Varying a nanobody against a response regulatory domain

The starting design is a nanobody that rests all three of its CDR loops against a response regulatory domain-containing protein, on a surface made mostly of loops, with a strand and some helical residues.

Target sequence: MSAPLALTVEDSTDQSALLRLLLEREGFEVFATADAESAIAAFAEISPSLAIIDLRLPGLTGEECSQRLRERFPDCFIVISSVLDPADYPEADAALPKPVTSAAMHELVVGLAA

Starting nanobody: QVQLQESGGGLVQPGGSLRLSCAASGFTFSNSFMYWVRQAPEKGLEWVSTISRFERNTYYKDSVKGRFTVSRDNAKNTLYLQMNSLKPEDAAQYYCAKMFFIVTLDGREFASRGQGTQVTVSS

Computed backbone of the complex, before any changes:
Amino acid sequence: MSAPLALTVEDSTDQSALLRLLLEREGFEVFATADAESAIAAFAEISPSLAIIDLRLPGLTGEECSQRLRERFPDCFIVISSVLDPADYPEADAALPKPVTSAAMHELVVGLAA
Amino acid sequence: QVQLQESGGGLVQPGGSLRLSCAASGFTFSNSFMYWVRQAPEKGLEWVSTISRFERNTYYKDSVKGRFTVSRDNAKNTLYLQMNSLKPEDAAQYYCAKMFFIVTLDGREFASRGQGTQVTVSS
Repeated sequence: MSAPLALTVEDSTDQSALLRLLLEREGFEVFATADAESAIAAFAEISPSLAIIDLRLPGLTGEECSQRLRERFPDCFIVISSVLDPADYPEADAALPKPVTSAAMHELVVGLAA
Repeated sequence: QVQLQESGGGLVQPGGSLRLSCAASGFTFSNSFMYWVRQAPEKGLEWVSTISRFERNTYYKDSVKGRFTVSRDNAKNTLYLQMNSLKPEDAAQYYCAKMFFIVTLDGREFASRGQGTQVTVSS
């Protein structure tokens, strides 16, 4: 009965630290990466049930990252988190617009915690 | 265009059962997590259940856990909610939904939901 794993893909150190704090409060273990390439390289070693992906990343985009995640982990819950208007987000299971708050994180994961 | 159509609601006695169905079209159903939500009169929209793309993960609001079962048939583009041991507090309009986003600090909305189906539990 291990804690569920969340993958975060976020190039801002401050935003990544915030995501870790909020996700750990909700009972997730966190595997944090700063870019899509690092996340994809980790696919052989992790099995995330949740992924929170920034759209604007250095290198591969958040949209490309989310497509690779869906192909590799078809039951992973995929969340796009960005400063952009959610109407402009690519297809995902949920949107978590910035700024991210503890209340918003709770609402996002309330249906995902065991 | 995304279309969701719920059916299977009705009037039951406390302790009774109903099975809701949701017919989906206009999107790749197997690519989406799907949700059941409900709304009682003069109340906000309440999340009930979530199911992953291939049924491997299901999630439930605590008050329905053990009584409700969500399932899906991707070949028929259909989502289901089996509701057993119904209580008066379960009476509501039930909707199936896809994709949600957090609106401000206080809630979630869903990008698409159907017209709903009414569940009434009378004592």

Residues are numbered sequentially along each chain, without an antibody numbering scheme. Every structure and binding effect described here is computed, and none is measured.

In CDR1, F33 lies over target D75, C76, F77 and D93, while Y35 hydrogen bonds to the target's D93 backbone. CDR2 gathers around target P74 and D75, with its R53 forming a salt bridge to target D93. CDR3 covers a more hydrophobic patch that includes target F77, A94, A95 and L108.

Swap in F to D at position 54 and the nanobody is predicted to bind about like the start, which remains the running best. The ring's contact with target P74 disappears, and a negative charge arrives near target D75. Both look unfavorable, so the contacts do not explain the even result.

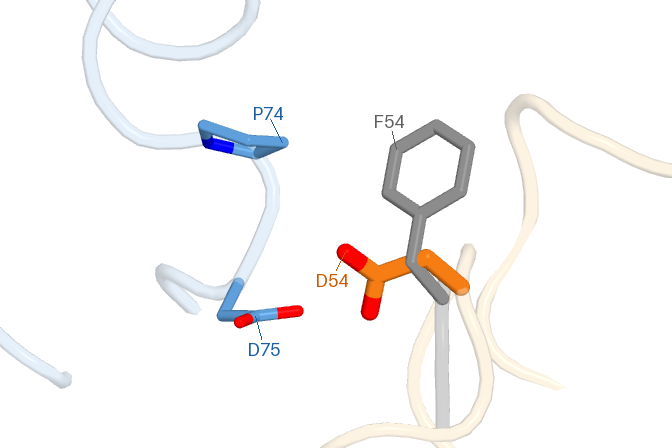
F to D at position 54 beside target P74 and D75, with the old side chain gray, the new one orange and target residues blue. Here and below, any dashes link polar atoms that lie close in one sampled model; the text follows the consensus of the predictions, so the two can differ.

If F to T at position 54 is introduced, the predicted verdict is improvement. Threonine keeps the contact with target P74 and also meets target D75, hydrogen bonding to it through both side chain and backbone. A small hydroxyl-bearing residue seems to suit this acidic spot, even though binder R56 loses its salt bridge there. The mutation is carried forward.

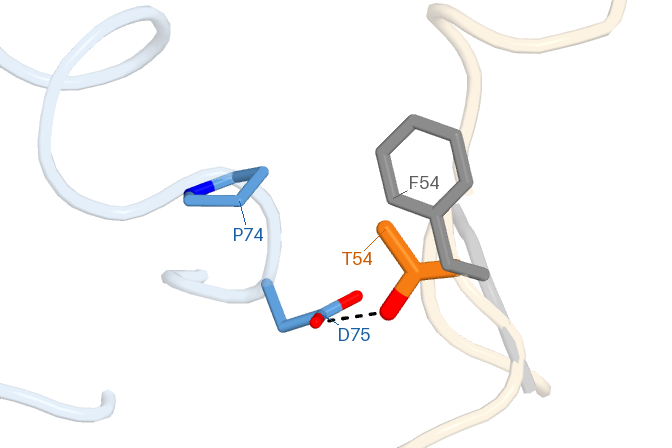
F to T at position 54, with target P74 and D75.

In the variant with E to G at position 55, the modelled interaction is strengthened. Either residue only grazes target D75, so the benefit may come from removing a nearby negative charge or letting the loop bend more freely. Elsewhere, binder N31 and Y35 gain contacts with target R70 and F77 respectively, and binder F33 gains a backbone hydrogen bond to target D93, while binder R53 and N57 lose hydrogen bonds to target D75. The glycine joins the running best.

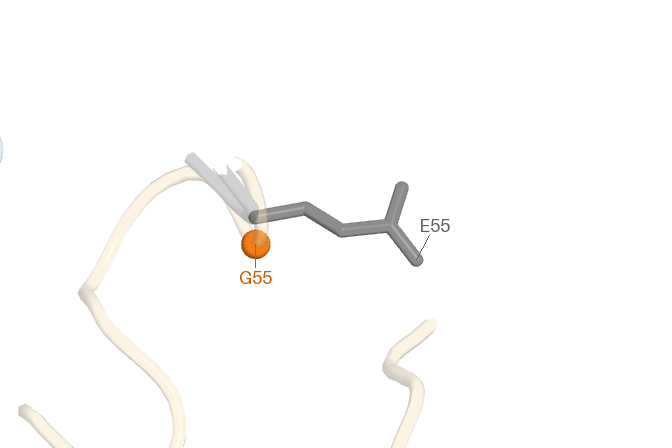
E to G at position 55, with no target residue near enough to draw.

Swap in T to V at position 54 with R to K at position 56 and the result is a weaker predicted binder. Valine resembles threonine in shape but lacks its hydroxyl, and keeps only the backbone hydrogen bond to target D75. Binder R56 again has a salt bridge to that aspartate in the running best, and lysine does not reproduce it. Either loss could be responsible, and neither mutation is kept.

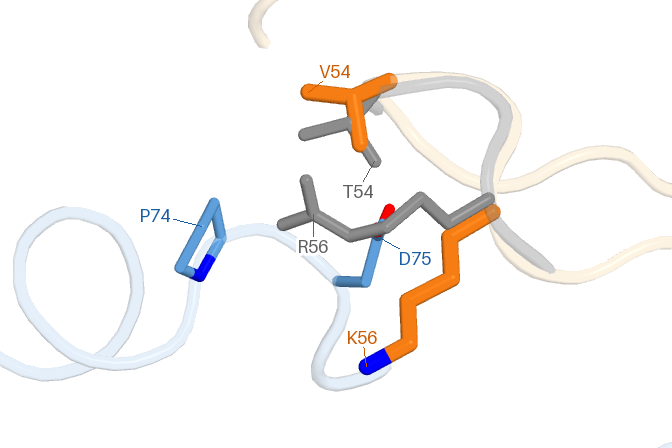
T to V at position 54 and R to K at position 56, with target P74 and D75.

If N to S at position 57 is introduced, the prediction is essentially no change. Both small polar side chains merely brush target D75, so there is probably little to gain or lose. The running best keeps its asparagine.

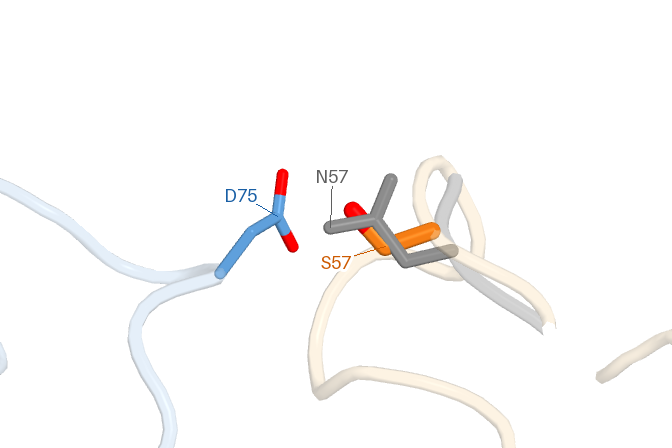
N to S at position 57, with target D75.

With F to V at position 101, the computed interaction is preserved. Valine touches target P86 and A95 as phenylalanine does, suggesting that a smaller hydrophobic side chain is enough here. With no clear gain, the phenylalanine stays.

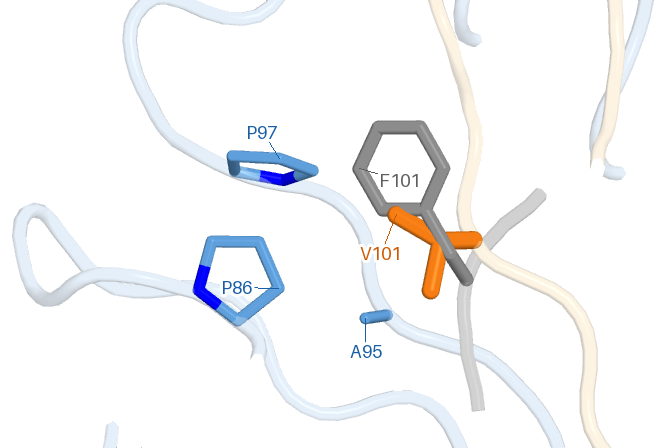
F to V at position 101, with target P86, A95 and P97.

Swap in R to L at position 53 and predicted binding ends up far weaker. Despite lying near the like charge of target R70, the arginine hydrogen bonds to the backbone of target P74 and C76 and pairs with target D93. A leucine side chain can do none of this polar work, which plausibly explains the drop, although the variant cannot be placed reliably enough to read its contacts. It is set aside.

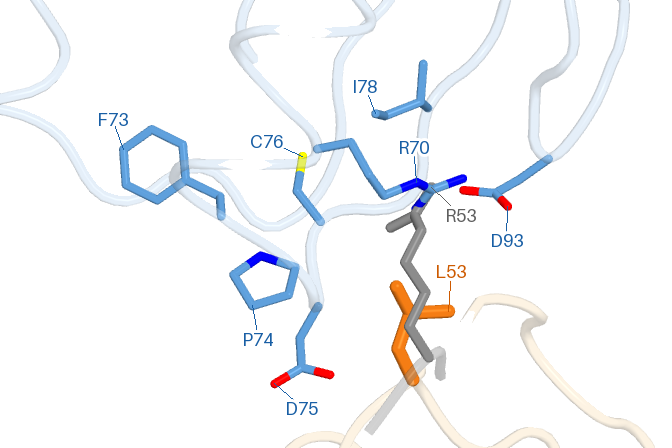
R to L at position 53, with target residues including R70, P74, C76 and D93.

If S to I at position 52 and G to R at position 55 are introduced, the predicted verdict is severe impairment. Isoleucine still touches target D75 but cannot make serine's hydrogen bond, and the new arginine finds no lasting partner. Binder R53 also stops resting against target P74, and binder T54 loses its backbone hydrogen bond to target D75. Added bulk at either position may disturb the loop, and the pair is dropped.

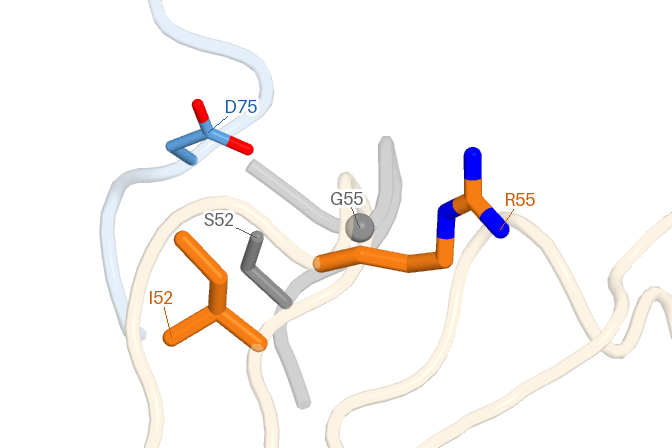
S to I at position 52 and G to R at position 55, with target D75.

In the variant with S to R at position 52 and L to D at position 105, the modelled interaction is greatly weakened. Arginine trades serine's hydrogen bond to target D75 for one to that residue's backbone, while binder position 105 goes from no stable contact to skimming target A103. Salt bridges from binder R56 to target D75 and from binder K98 to target E91 disappear. This step cannot separate the two mutations, and neither is retained.

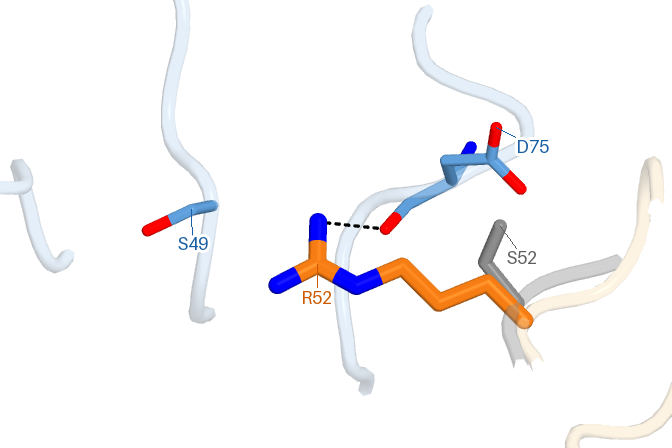
S to R at position 52, with target S49 and D75.

Swap in S to H at position 52 and the nanobody is expected to bind far more weakly. Histidine lies against target D75 without hydrogen bonding to it, and binder F33, Y35 and T54 all lose interactions. The ring is probably too large for the space, and serine stays.

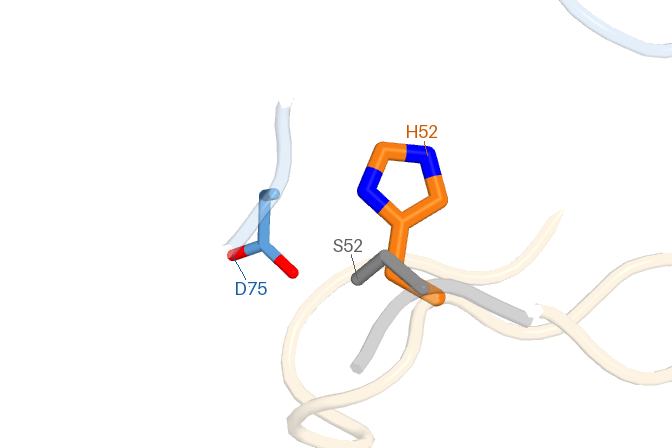
S to H at position 52, with target D75.

If Y to W at position 35 and R to D at position 53 are introduced, the prediction is a large loss of binding. Tryptophan touches target F77 and D93 but lacks tyrosine's hydrogen bond to the latter's backbone. The aspartate puts a negative charge near target D93, where arginine offers a salt bridge. Charge reversal is a likely contributor, though its share is not isolated, and the running best is unchanged.

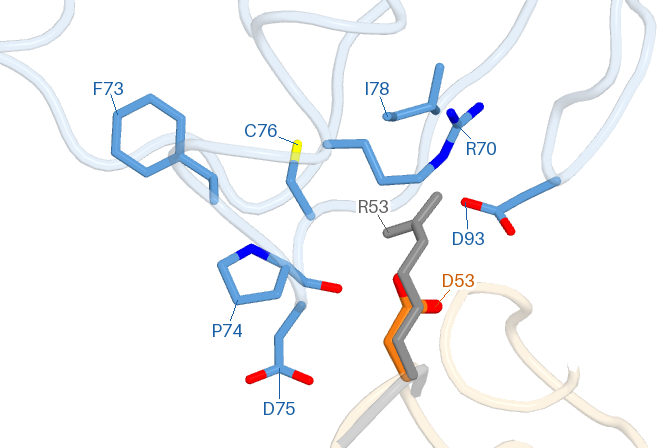
R to D at position 53, with target residues including R70, P74, D75 and D93.

With S to R at position 52 on its own, the computed interaction is greatly weakened, and no dependable binding arrangement emerges. Isoleucine, histidine and arginine are all larger than serine and lack its hydroxyl, so the likely need here is a small hydrogen bond donor facing target D75. Serine remains.

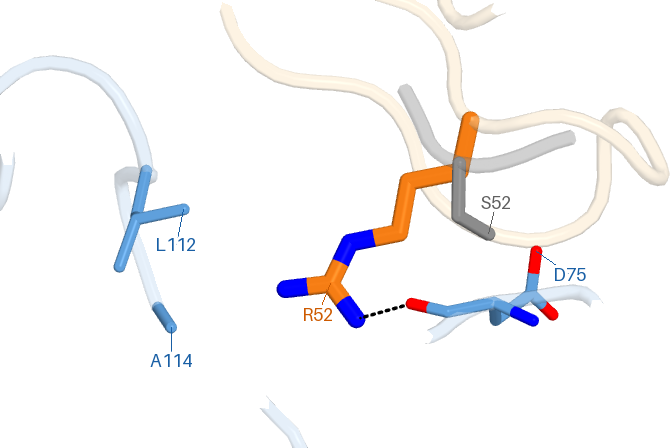
S to R at position 52, with target D75, L112 and A114.

Swap in M to F at position 99 and F to Y at position 110 and the nanobody ends up a stronger predicted binder. Methionine touches target A94, whereas the broad, flat phenylalanine ring lies along target A92, D93, A94 and A95. Binder W47 now reaches target V110, and binder R108 adds hydrogen bonds to the backbone of target L108 and V110, although binder K98 loses its salt bridge to target E91. Neither residue at binder position 110 holds a target contact. That points toward position 99, but an indirect effect of the tyrosine cannot be excluded. Both mutations enter the running best.

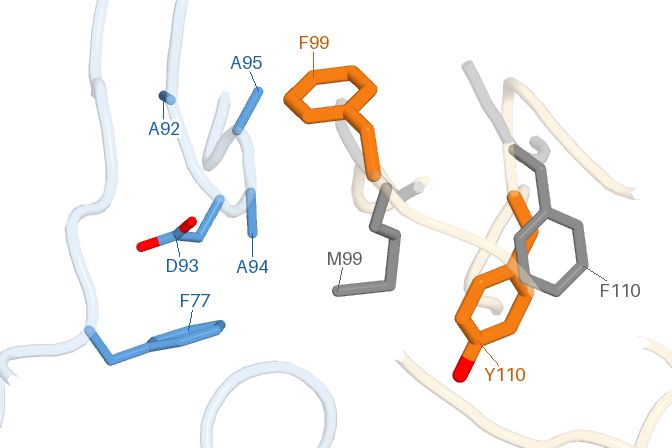
M to F at position 99 and F to Y at position 110, with target F77 and A92 through A95.

If L to A at position 105 is introduced, predicted binding is about the same. Neither side chain engages the target consistently, which probably explains why trimming is tolerated. The leucine is kept.

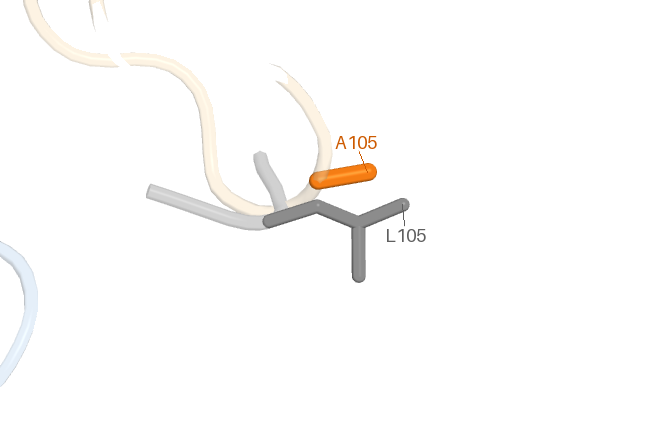
L to A at position 105, with no target residue near enough to draw.

In the variant with F to K at position 33, the modelled interaction is sharply weakened. The phenylalanine spans target D75, C76, F77 and D93. Lysine might seem a good partner for the aspartates, but a thin, flexible chain probably cannot replace the ring's surface. The variant has no trustworthy placement on the target to confirm this, and it is discarded.

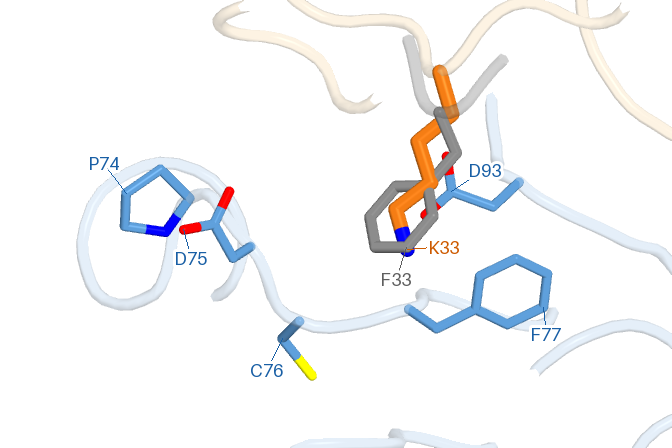
F to K at position 33, with target P74 through F77 and D93.

Swap in F to I at position 100 and R to Y at position 108 and predicted binding falls steeply. Phenylalanine nestles against target F77, A94 and L108, while isoleucine only skims target D93 through A95. Tyrosine still touches target E107 but gives up arginine's salt bridge to it and its hydrogen bonds to the target backbone. The nanobody shifts, and its F33 and Y35 lose their hydrogen bonds to target D93. Both mutations may contribute, and neither is kept.

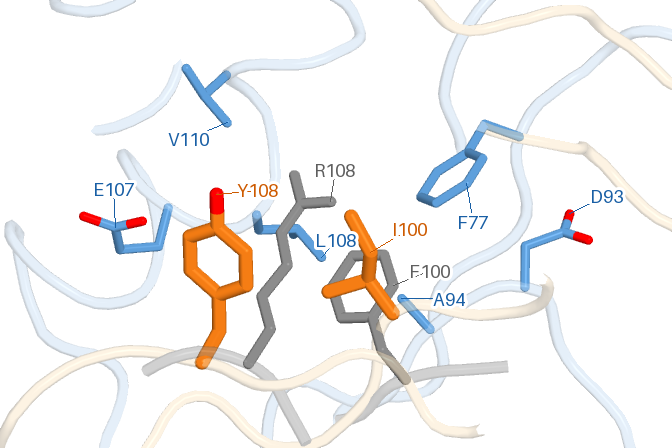
F to I at position 100 and R to Y at position 108, with target residues including F77, A94, E107 and L108.

If F to V at position 100 is introduced, the predicted verdict is impairment. Valine keeps the backbone hydrogen bond with target A95 and adds one with target D93, but the ring's contacts with target F77, A94 and L108 are gone, and binder F33 and Y35 lose interactions too. Backbone bonding apparently cannot make up for an underfilled hydrophobic patch, so phenylalanine stays.

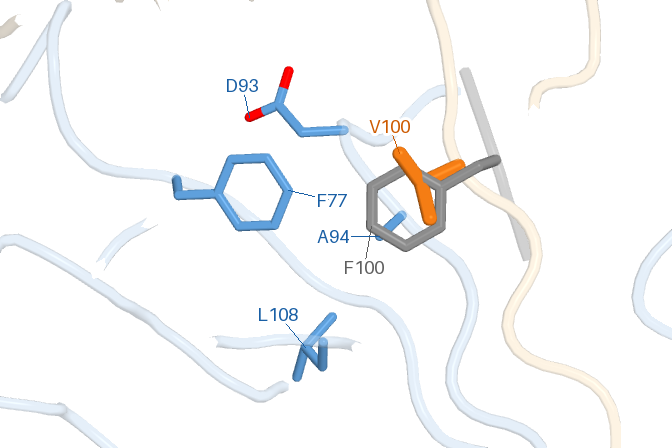
F to V at position 100, with target F77, D93, A94 and L108.

The best design overall carries F to T at position 54, E to G at position 55, M to F at position 99 and F to Y at position 110. It is predicted to bind far better than the start, with a confidently modelled interface.

Its sequence: QVQLQESGGGLVQPGGSLRLSCAASGFTFSNSFMYWVRQAPEKGLEWVSTISRTGRNTYYKDSVKGRFTVSRDNAKNTLYLQMNSLKPEDAAQYYCAKFFFIVTLDGREYASRGQGTQVTVSS

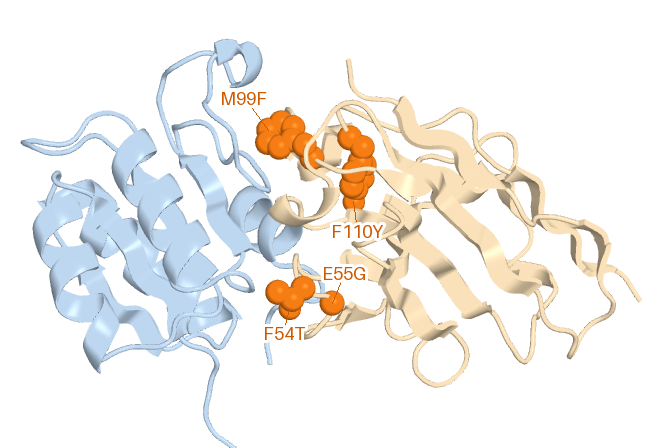
The whole final complex, with the target pale blue, the binder pale orange and side chains that differ from the start as orange spheres.

The predictions favor a binder that meets target D75 and D93 with well-fitted polar groups: serine at position 52 and threonine at 54 for the former, and arginine at 53 for the latter, with glycine preferred to glutamate at 55. They also favor aromatic rings at binder positions 33 and 100 against target F77, and phenylalanine at 99, tested only together with tyrosine at 110, along target A92 through A95. Binder Y35 and R108 hydrogen bond to the target backbone and look worth keeping, though neither is varied alone. Binder positions 57, 101 and 105 tolerate the smaller residues tried. The changes to avoid are bulk at 52, loss of the arginine at 53, lysine at 33 and a smaller branched side chain at 100.